Designing a minibinder against a Flavobacterium DUF3168 domain-containing protein

The target is a DUF3168 domain-containing protein from Flavobacterium.

Target sequence: MLEVSDQLVEFLLGENVFTSVMDDRLSPVVSSVDEVYPFANYIVRDQAGQSKDGDMYSLTLLFYFEQNSYRKCAEFLDQMKPIVKENYDWLNSEIEFVESDQSFVGVINFNKI

Starting binder sequence: SSYYEQRLEVLEPEREPYQKPQDVLLKEIAKLLQKNDGGEYEKEIEALEAEVAVLDKPVEAIKAKEREVEEAMSQ

In silico complex, binder last:
């Protein structure tokens, strides 16, 4: 669990596409301490009960942009999708407007084996 | 309730007739952006952006009043 999280963080902070937009504003979803847009959150879930070959991890990246930056959110998601696909088992991506936060949120769901 | 709290209770309902339609438009823009490969939905997005912009002025004016009240409460 922690090893997968540390690897994900190291991977993202090593990508110029990510850091040029987010700097180091990357944190687990457990705490939303940093409200300076744009910022990123990650979720790591253990898929216990999988095959005998070991654990699979379900991963989610969430990219938060303020409501006036929705085109930047879409552009950033498009730039990050191939980078995730190259290094992980990409599942899907989506964009959502979240009324409670007045945020555009880009989402990438993927796996690590 | 304090005077400032009562002021906010008036401002929030004043903002809602503009904020709620704007939220609906922003949700529609999100759906179109998600599937806008190569600009397929660009004209539809631009039409929605124009409607959002019409609503920006009253929404921001009321939010500015709310921020002034909130700032006064903290002093």
């Amino acid at each position: 669990m922690l090893e997968v999280s540390d690897q994900l963080v190291e991977f993202l902070l090593g990508e110029n596409v990510f850091t040029s937009v987010m700097d180091d504003r990357l944190s687990p979803v457990v705490s939303s301490v940093d409200e300076v847009y744009p910022f990123a959150n990650y979720i790591v879930r253990d898929q216990a009960g999988q095959s005998k070959d070991g654990d699979m991890y379900s991963l989610t990246l969430l990219f938060y942009f303020e409501q006036n930056s929705y085109r930047k959110c879409a552009e950033f998601l498009d730039q990050m999708k191939p980078i995730v696909k190259e290094n992980y088992d990409w599942l899907n991506s989506e964009i959502e407007f979240v009324e409670s936060d007045q945020s555009f949120v880009g989402v990438i769901n993927f796996n690590k084996i | 309730s304090s005077y400032y709290e009562q002021r906010l209770e008036v401002l929030e309902p004043e903002r809602e007739p503009y904020q709620k339609p704007q939220d609906v438009l922003l949700k529609e823009i999100a759906k179109l952006l998600q599937k806008n490969d190569g600009g397929e939905y660009e004209k539809e997005i631009e039409a929605l952006e124009a409607e959002v912009a019409v609503l920006d002025k009253p929404v921001e004016a009321i939010k500015a009043k709310e921020r002034e009240v909130e700032e006064a409460m903290s002093q």

Every structure and binding outcome here is a computed prediction, with no laboratory measurement behind it.

Trial 1 makes three replacements in the starting binder: p.Lys27Ser, p.Leu33Arg and p.Glu42Asp. In the first helix, Lys27 lies against target Phe97 and forms a salt bridge with Glu99, while Leu33 touches target Tyr70 and Ala74. In the second, Glu42 pairs with target Arg71. Versus the start, the variant is predicted to bind far worse, and no reliable pose emerges. Disturbing salt bridges while putting a charge into a hydrophobic contact may be too much, though the effects cannot be separated. The start remains the current lead.

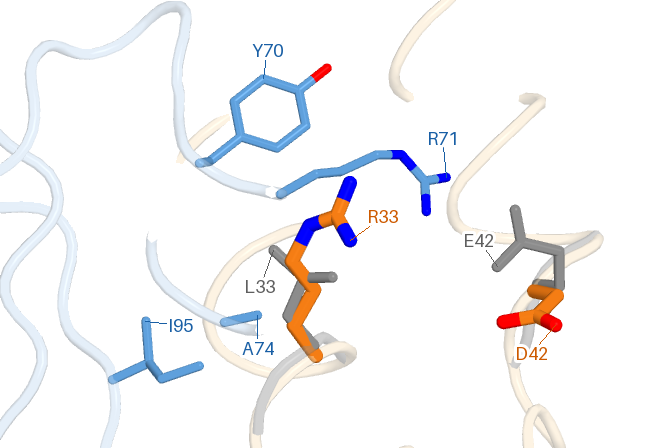
Replacements p.Leu33Arg and p.Glu42Asp, overlaid on the earlier pose near target Tyr70, Arg71, Ala74 and Ile95, with old side chains gray, new ones orange and target residues blue. Throughout, dashed lines are the polar contacts of just the one model drawn; the text follows the consensus of the predictions, so the two can differ.

Trial 2 is p.Asp23Leu. Asp23, in the first helix, rests on target Phe97 and Glu99 and hydrogen-bonds to Gln102, with its negative charge close to that of Glu99. The computed outcome against the current lead is negative for binding. Leucine touches the same target residues but cannot make the hydrogen bond, and binder Gln19 loses its own bond to Gln102. Those losses probably outweigh any relief from charge repulsion, and leucine is dropped.

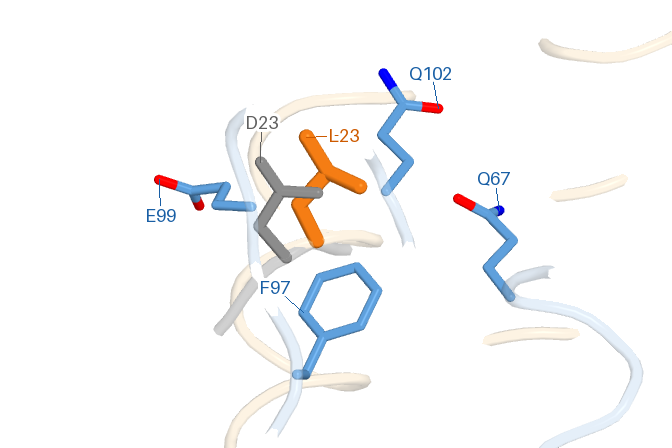
Replacement p.Asp23Leu with target Gln67, Phe97, Glu99 and Gln102.

Trial 3 introduces p.Asp23Asn at the same site beside target Phe97, Glu99 and Gln102. What we see in the prediction is tighter binding. Asparagine keeps both the packing and the hydrogen bond to Gln102, although binder Leu26 slips off target Tyr70. The likely lesson is that position 23 should shed its charge but stay polar. This variant becomes the current lead.

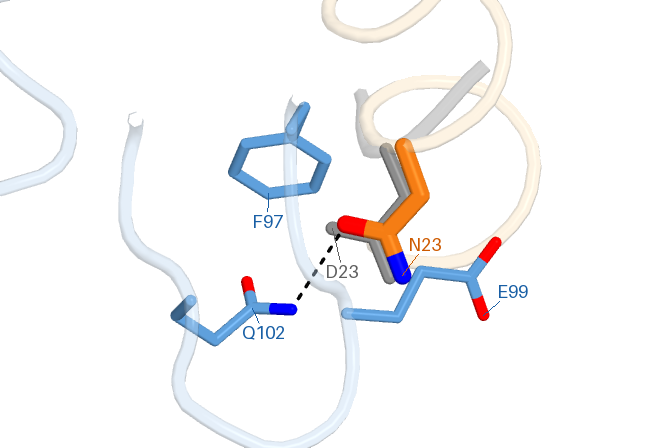
Replacement p.Asp23Asn with target Phe97, Glu99 and Gln102.

For trial 4, consider p.Gln34Trp. Gln34, in the first helix, lies along a target strand at Glu94 and Ile95 and hydrogen-bonds to the Ile95 backbone. Relative to the current lead, predicted affinity is sharply lowered. Tryptophan reaches further, to target Leu77 and Ser93, but gives up the backbone bond. This strand seems to value a polar partner above extra contact area, so Gln34 stays.

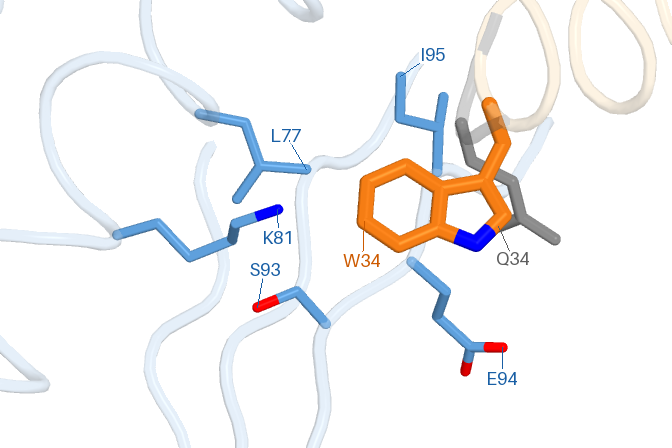
Replacement p.Gln34Trp with target Leu77, Lys81, Ser93, Glu94 and Ile95.

Trial 5 combines p.Tyr18Trp, p.Leu26Phe and p.Asp56Asn. Tyr18 has no lasting target contact, Leu26 sits against target Gln67, Phe97 and Phe104, and Asp56 only grazes target Gln67. Versus the current lead, the combination is predicted to bind better. Phe26 keeps leucine's partners and regains target Tyr70, while Trp18 and Asn56 are as peripheral as their predecessors. A ring among the target's aromatic rings is a plausible explanation, but the trial does not isolate it. All three replacements are carried forward.

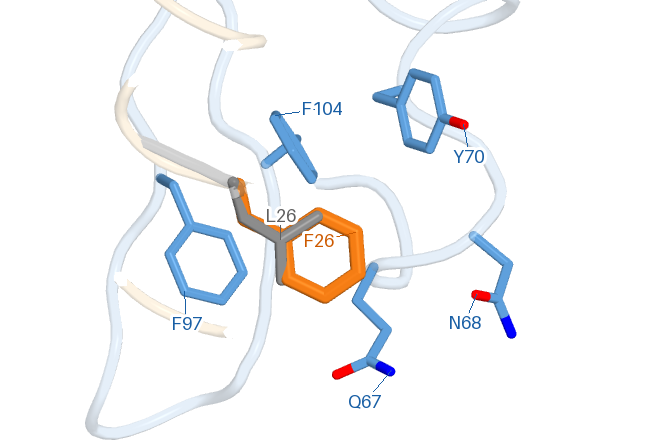
Replacement p.Leu26Phe with target Gln67, Asn68, Tyr70, Phe97 and Phe104.

Trial 6 is p.Phe26Val, exchanging the ring that touches target Gln67, Tyr70, Phe97 and Phe104. The computed outcome is strongly negative for binding, with no dependable pose. Valine is hydrophobic but shorter than either leucine or phenylalanine, so it probably cannot fill this site. The current lead keeps Phe26.

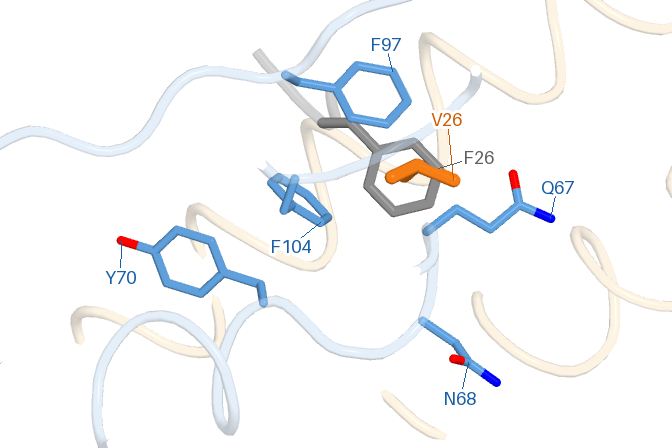
Replacement p.Phe26Val with target Gln67, Asn68, Tyr70, Phe97 and Phe104.

Trial 7 introduces p.Glu42Asp alone, shortening the side chain that forms a salt bridge with target Arg71. The prediction shows looser binding than for the current lead. Asp42 makes no steady contact with the target. Its charge is unchanged, but with one methylene fewer it apparently cannot reach the arginine. Glu42 is retained.

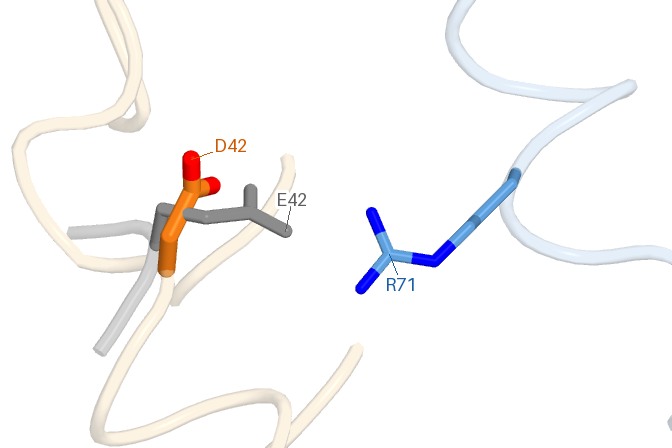
Replacement p.Glu42Asp with target Arg71.

For trial 8, consider p.Gln22Tyr, p.Glu42Phe and p.Glu49Trp. Gln22 brushes target Gln67, and Glu42 pairs with target Arg71. Glu49, further along the second helix, also pairs with Arg71 while touching and hydrogen-bonding to target Tyr70. Predicted affinity falls far below that of the current lead, and the binder finds no convincing pose. Both acidic partners of Arg71 have become bulky rings, a likely cause, though Tyr22 may contribute. None is kept.

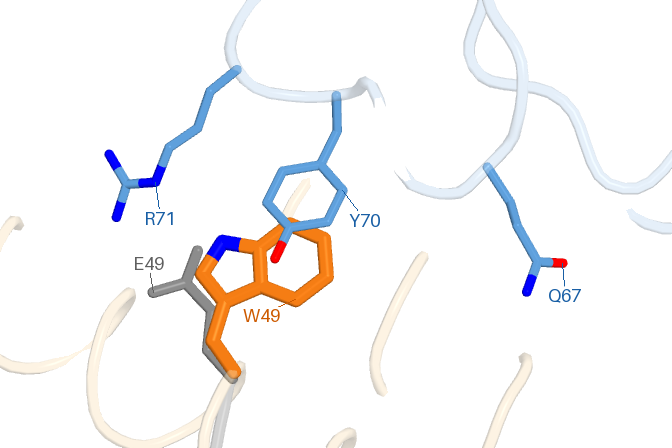
Replacement p.Glu49Trp, overlaid on the earlier pose near target Gln67, Tyr70 and Arg71.

Trial 9 is p.Glu49Asp, shortening the acid that engages target Tyr70 and Arg71. Versus the current lead, it is predicted to bind better. Aspartate preserves the packing, hydrogen bond and salt bridge, so its own contacts do not explain the gain. Elsewhere, binder Gln22 and Asn23 gain hydrogen bonds to target Gln67 and Glu99, respectively, and Leu33 meets target Ile95, while Lys27 leaves target Phe97 and Ala30 leaves Ile95. The shorter side chain may let the helices settle differently. Asp49 joins the current lead.

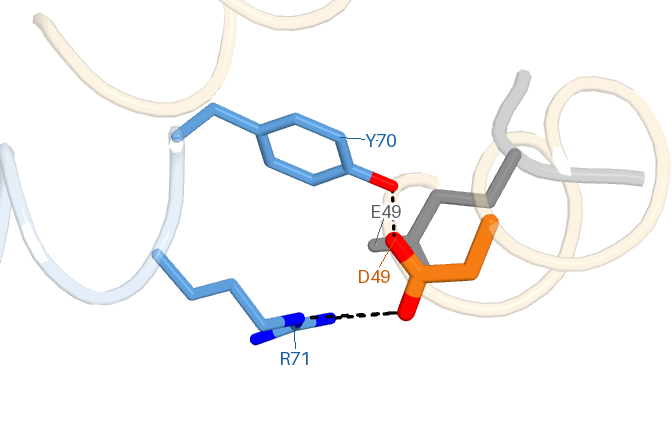
Replacement p.Glu49Asp with target Tyr70 and Arg71.

Trial 10 brings together p.Pro13Val, p.Gln34Thr and p.Lys63Arg. Pro13 has no stable target contact. Gln34 now touches target Glu94 and hydrogen-bonds to the backbone of Ser93 and Ile95, and Lys63, in the second helix, skims target Gln67. The computed outcome is positive for binding. Thr34 keeps the Glu94 contact and the Ile95 bond, Arg63 hydrogen-bonds to Gln67, and Val13 stays clear of the target. Binder Lys27 and Ala30 also recover target Phe97 and Ile95. The new bond or a closer fit along the strand could account for the gain, but no single replacement can be credited. All three enter the current lead.

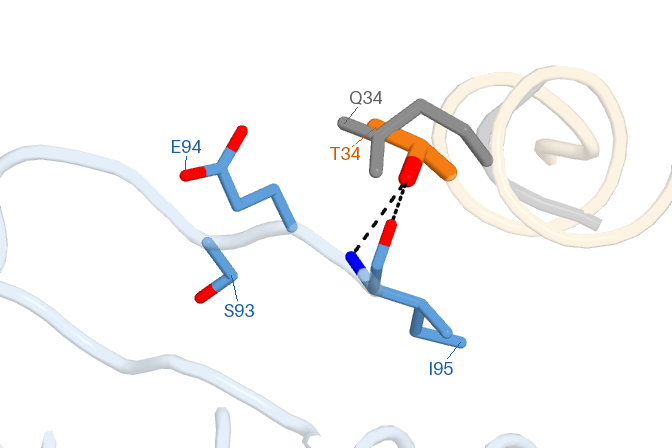
Replacement p.Gln34Thr with target Ser93, Glu94 and Ile95.

Trial 11 introduces p.Gln19Tyr where the first helix rests against target Gln102. What the model shows is looser binding. Tyrosine holds no steady contact, and hydrogen bonds disappear between binder Asn23 and target Glu99 and between binder Glu60 and target Asn68. The ring may fit this polar edge poorly and unsettle other contacts. The current lead is unchanged.

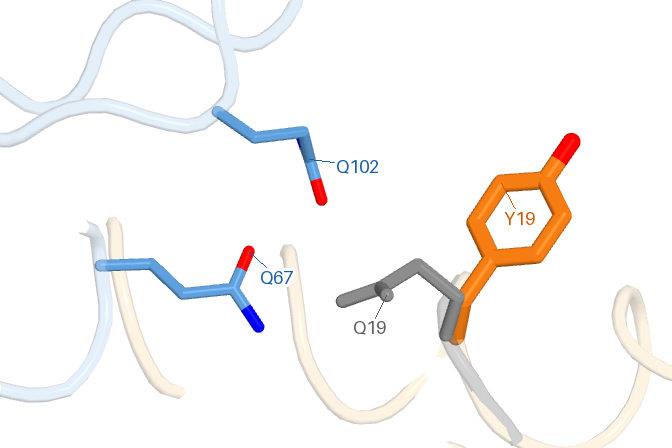
Replacement p.Gln19Tyr with target Gln67 and Gln102.

For trial 12, consider p.Gln19Arg, again replacing the glutamine that touches target Gln102. Predicted affinity is lowered relative to the current lead. Arginine scarcely meets Gln102, and although binder Val52 picks up target Tyr70, binder Gln22 and Glu60 lose their bonds to target Gln67 and Asn68. Both larger residues seem to fit less well than glutamine, which stays.

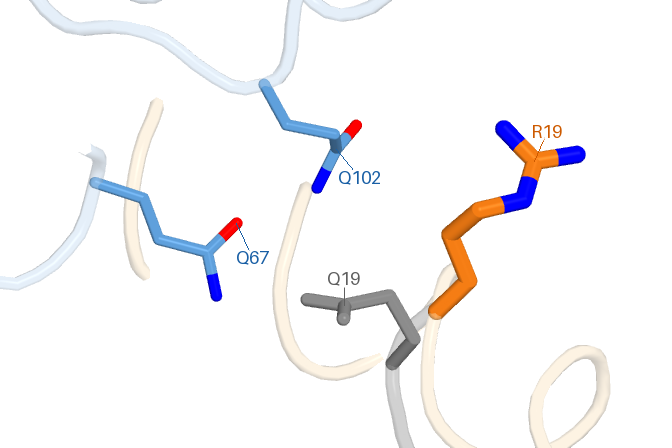
Replacement p.Gln19Arg with target Gln67 and Gln102.

Trial 13 combines p.Gln22Tyr, p.Ile29Trp and p.Asp49Met. Gln22 hydrogen-bonds to target Gln67, Ile29 nestles against target Tyr70 and Phe104, and Asp49 engages target Tyr70 and Arg71. Versus the current lead, the variant is predicted to bind far worse and has no trustworthy pose. Crowding by tryptophan, loss of the acid and loss of the glutamine's bond are all possible causes. The set is discarded.

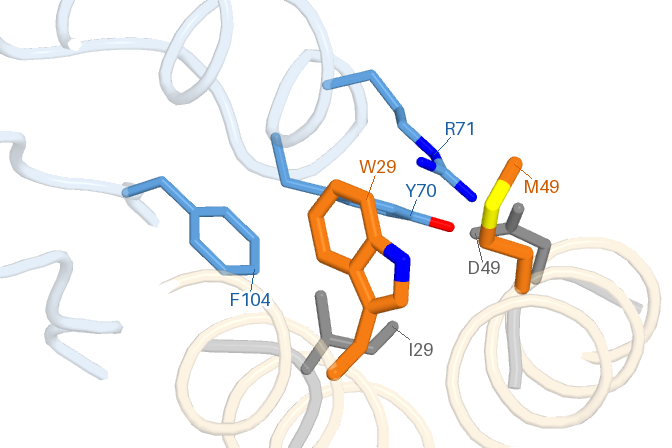
Replacements p.Ile29Trp and p.Asp49Met, overlaid on the earlier pose near target Tyr70, Arg71 and Phe104.

Trial 14 makes p.Lys27Glu, p.Glu42Ala and p.Glu46Gln. Lys27 touches target Phe97 and pairs with Glu99, Glu42 pairs with target Arg71, and Glu46 only just reaches that arginine. The computed outcome is negative for binding. Glu27 still touches Phe97 but puts a like charge beside Glu99, Ala42 loses contact, and Gln46 remains marginal. Binder Glu60 also loses its bond to target Asn68. Poorer charge pairing is the likely reason, with each replacement's share unknown. The current lead stands.

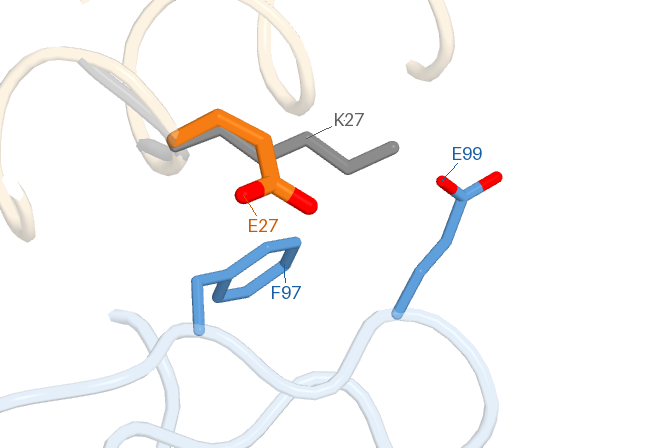
Replacement p.Lys27Glu with target Phe97 and Glu99.

Trial 15 introduces p.Gln19Ile, p.Leu33Ile and p.Glu42Asp. Gln19 touches target Gln102, Leu33 covers target Tyr70, Ala74 and Ile95, and Glu42 pairs with target Arg71. The prediction shows much looser binding. Ile19 hardly reaches Gln102, Ile33 loses Ala74, and Asp42 again falls short of Arg71. Hydrogen bonds to target Gln67, Glu99 and Asn68 vanish elsewhere. Asp42 alone cost less in an earlier lead, which suggests that one or both isoleucines add to the loss. None is adopted.

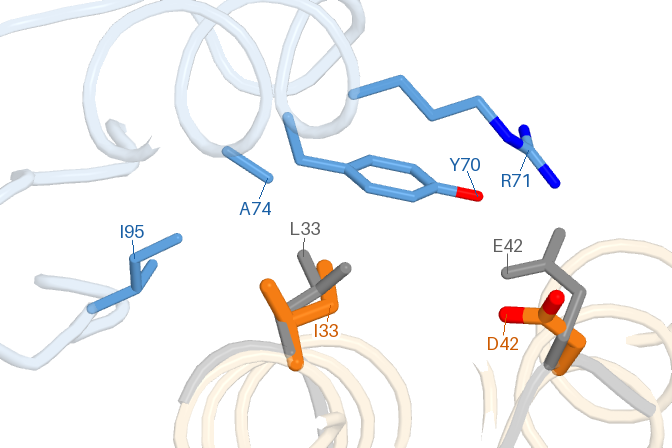
Replacements p.Leu33Ile and p.Glu42Asp with target Tyr70, Arg71, Ala74 and Ile95.

For trial 16, consider p.Phe26Gln, again with p.Leu33Ile and p.Glu42Asp. Phe26 sits among target Gln67, Tyr70, Phe97 and Phe104, Leu33 on target Tyr70, Ala74 and Ile95, and Glu42 beside target Arg71. Predicted affinity is greatly lowered. The binder shifts position, with Gln26 hydrogen-bonding to target Arg45, Ile33 touching target Val29 and Ile43, and Asp42 finding no partner. Losing the ring may help dislodge it, consistent with trial 6, though the other replacements could share the blame. The current lead is kept.

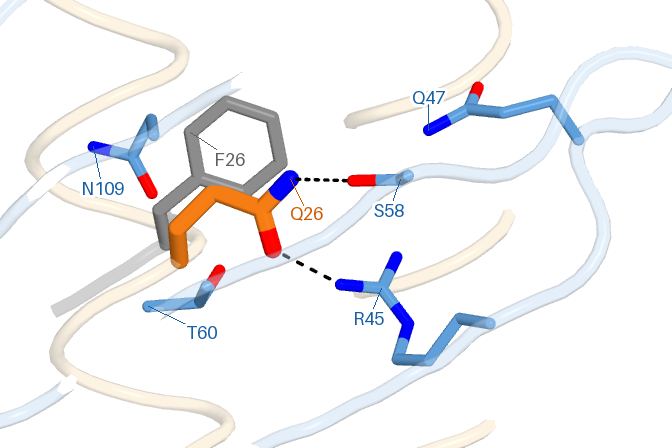
Replacement p.Phe26Gln, with the old binder overlaid on the new pose near target Arg45, Gln47, Ser58, Thr60 and Asn109.

Trial 17 is p.Asp49Leu, exchanging the acid that hydrogen-bonds to target Tyr70 and pairs with Arg71. Versus the current lead, it is predicted to bind far worse. Leucine still touches Tyr70 but makes neither polar interaction, and binder Gln19, Gln22 and Asn23 lose contacts too. Since glutamate and aspartate both serve here, the carboxylate appears to matter more than packing. Asp49 stays.

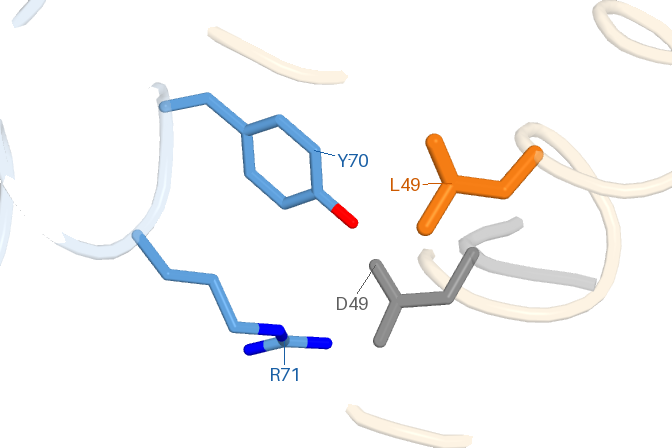
Replacement p.Asp49Leu with target Tyr70 and Arg71.

The best design overall is the one from trial 10, carrying p.Pro13Val, p.Tyr18Trp, p.Asp23Asn, p.Leu26Phe, p.Gln34Thr, p.Glu49Asp, p.Asp56Asn and p.Lys63Arg. It is predicted to bind far better than the start, with a confidently modelled interface.

Final binder sequence: SSYYEQRLEVLEVEREPWQKPQNVLFKEIAKLLTKNDGGEYEKEIEALDAEVAVLNKPVEAIRAKEREVEEAMSQ

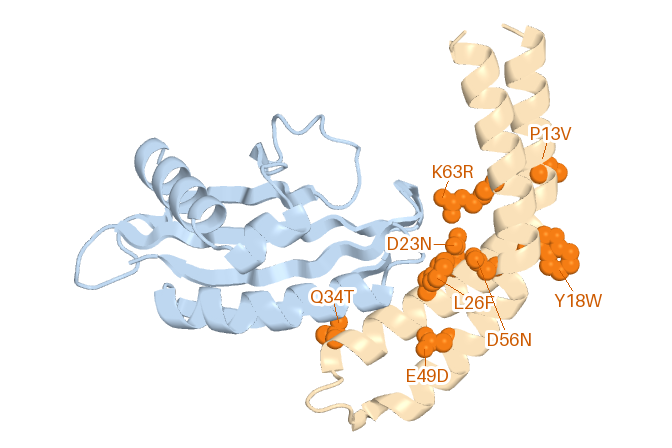
The whole final complex, with the target pale blue, the binder pale orange and side chains that differ from the start as orange spheres.

For this target, the predictions favor a hydrophobic face on the binder's first helix. Phe26 lies among target Tyr70, Phe97 and Phe104, and Ile29, Ala30 and Leu33 extend the contact across Tyr70, Phe104, Ile95 and Ala74. Polar binder residues border that face: glutamine at 19 against target Gln102, neutral asparagine at 23 and positive lysine at 27 beside target Glu99, and threonine or glutamine at 34 to hydrogen-bond to the target's Ile95 backbone.

On the second helix, the predictions favor acids facing target Arg71, with the longer glutamate at 42 and the shorter aspartate at 49, which also bonds to target Tyr70. Binder Gln22 and Arg63 add hydrogen bonds to target Gln67, and Glu60 to target Asn68, though none is tested alone. The predictions argue against a small side chain at 26, larger ones at 19, tryptophan at 34, negative charge near target Glu99, and trading the polar interactions at 23 or 49 for hydrophobic contact.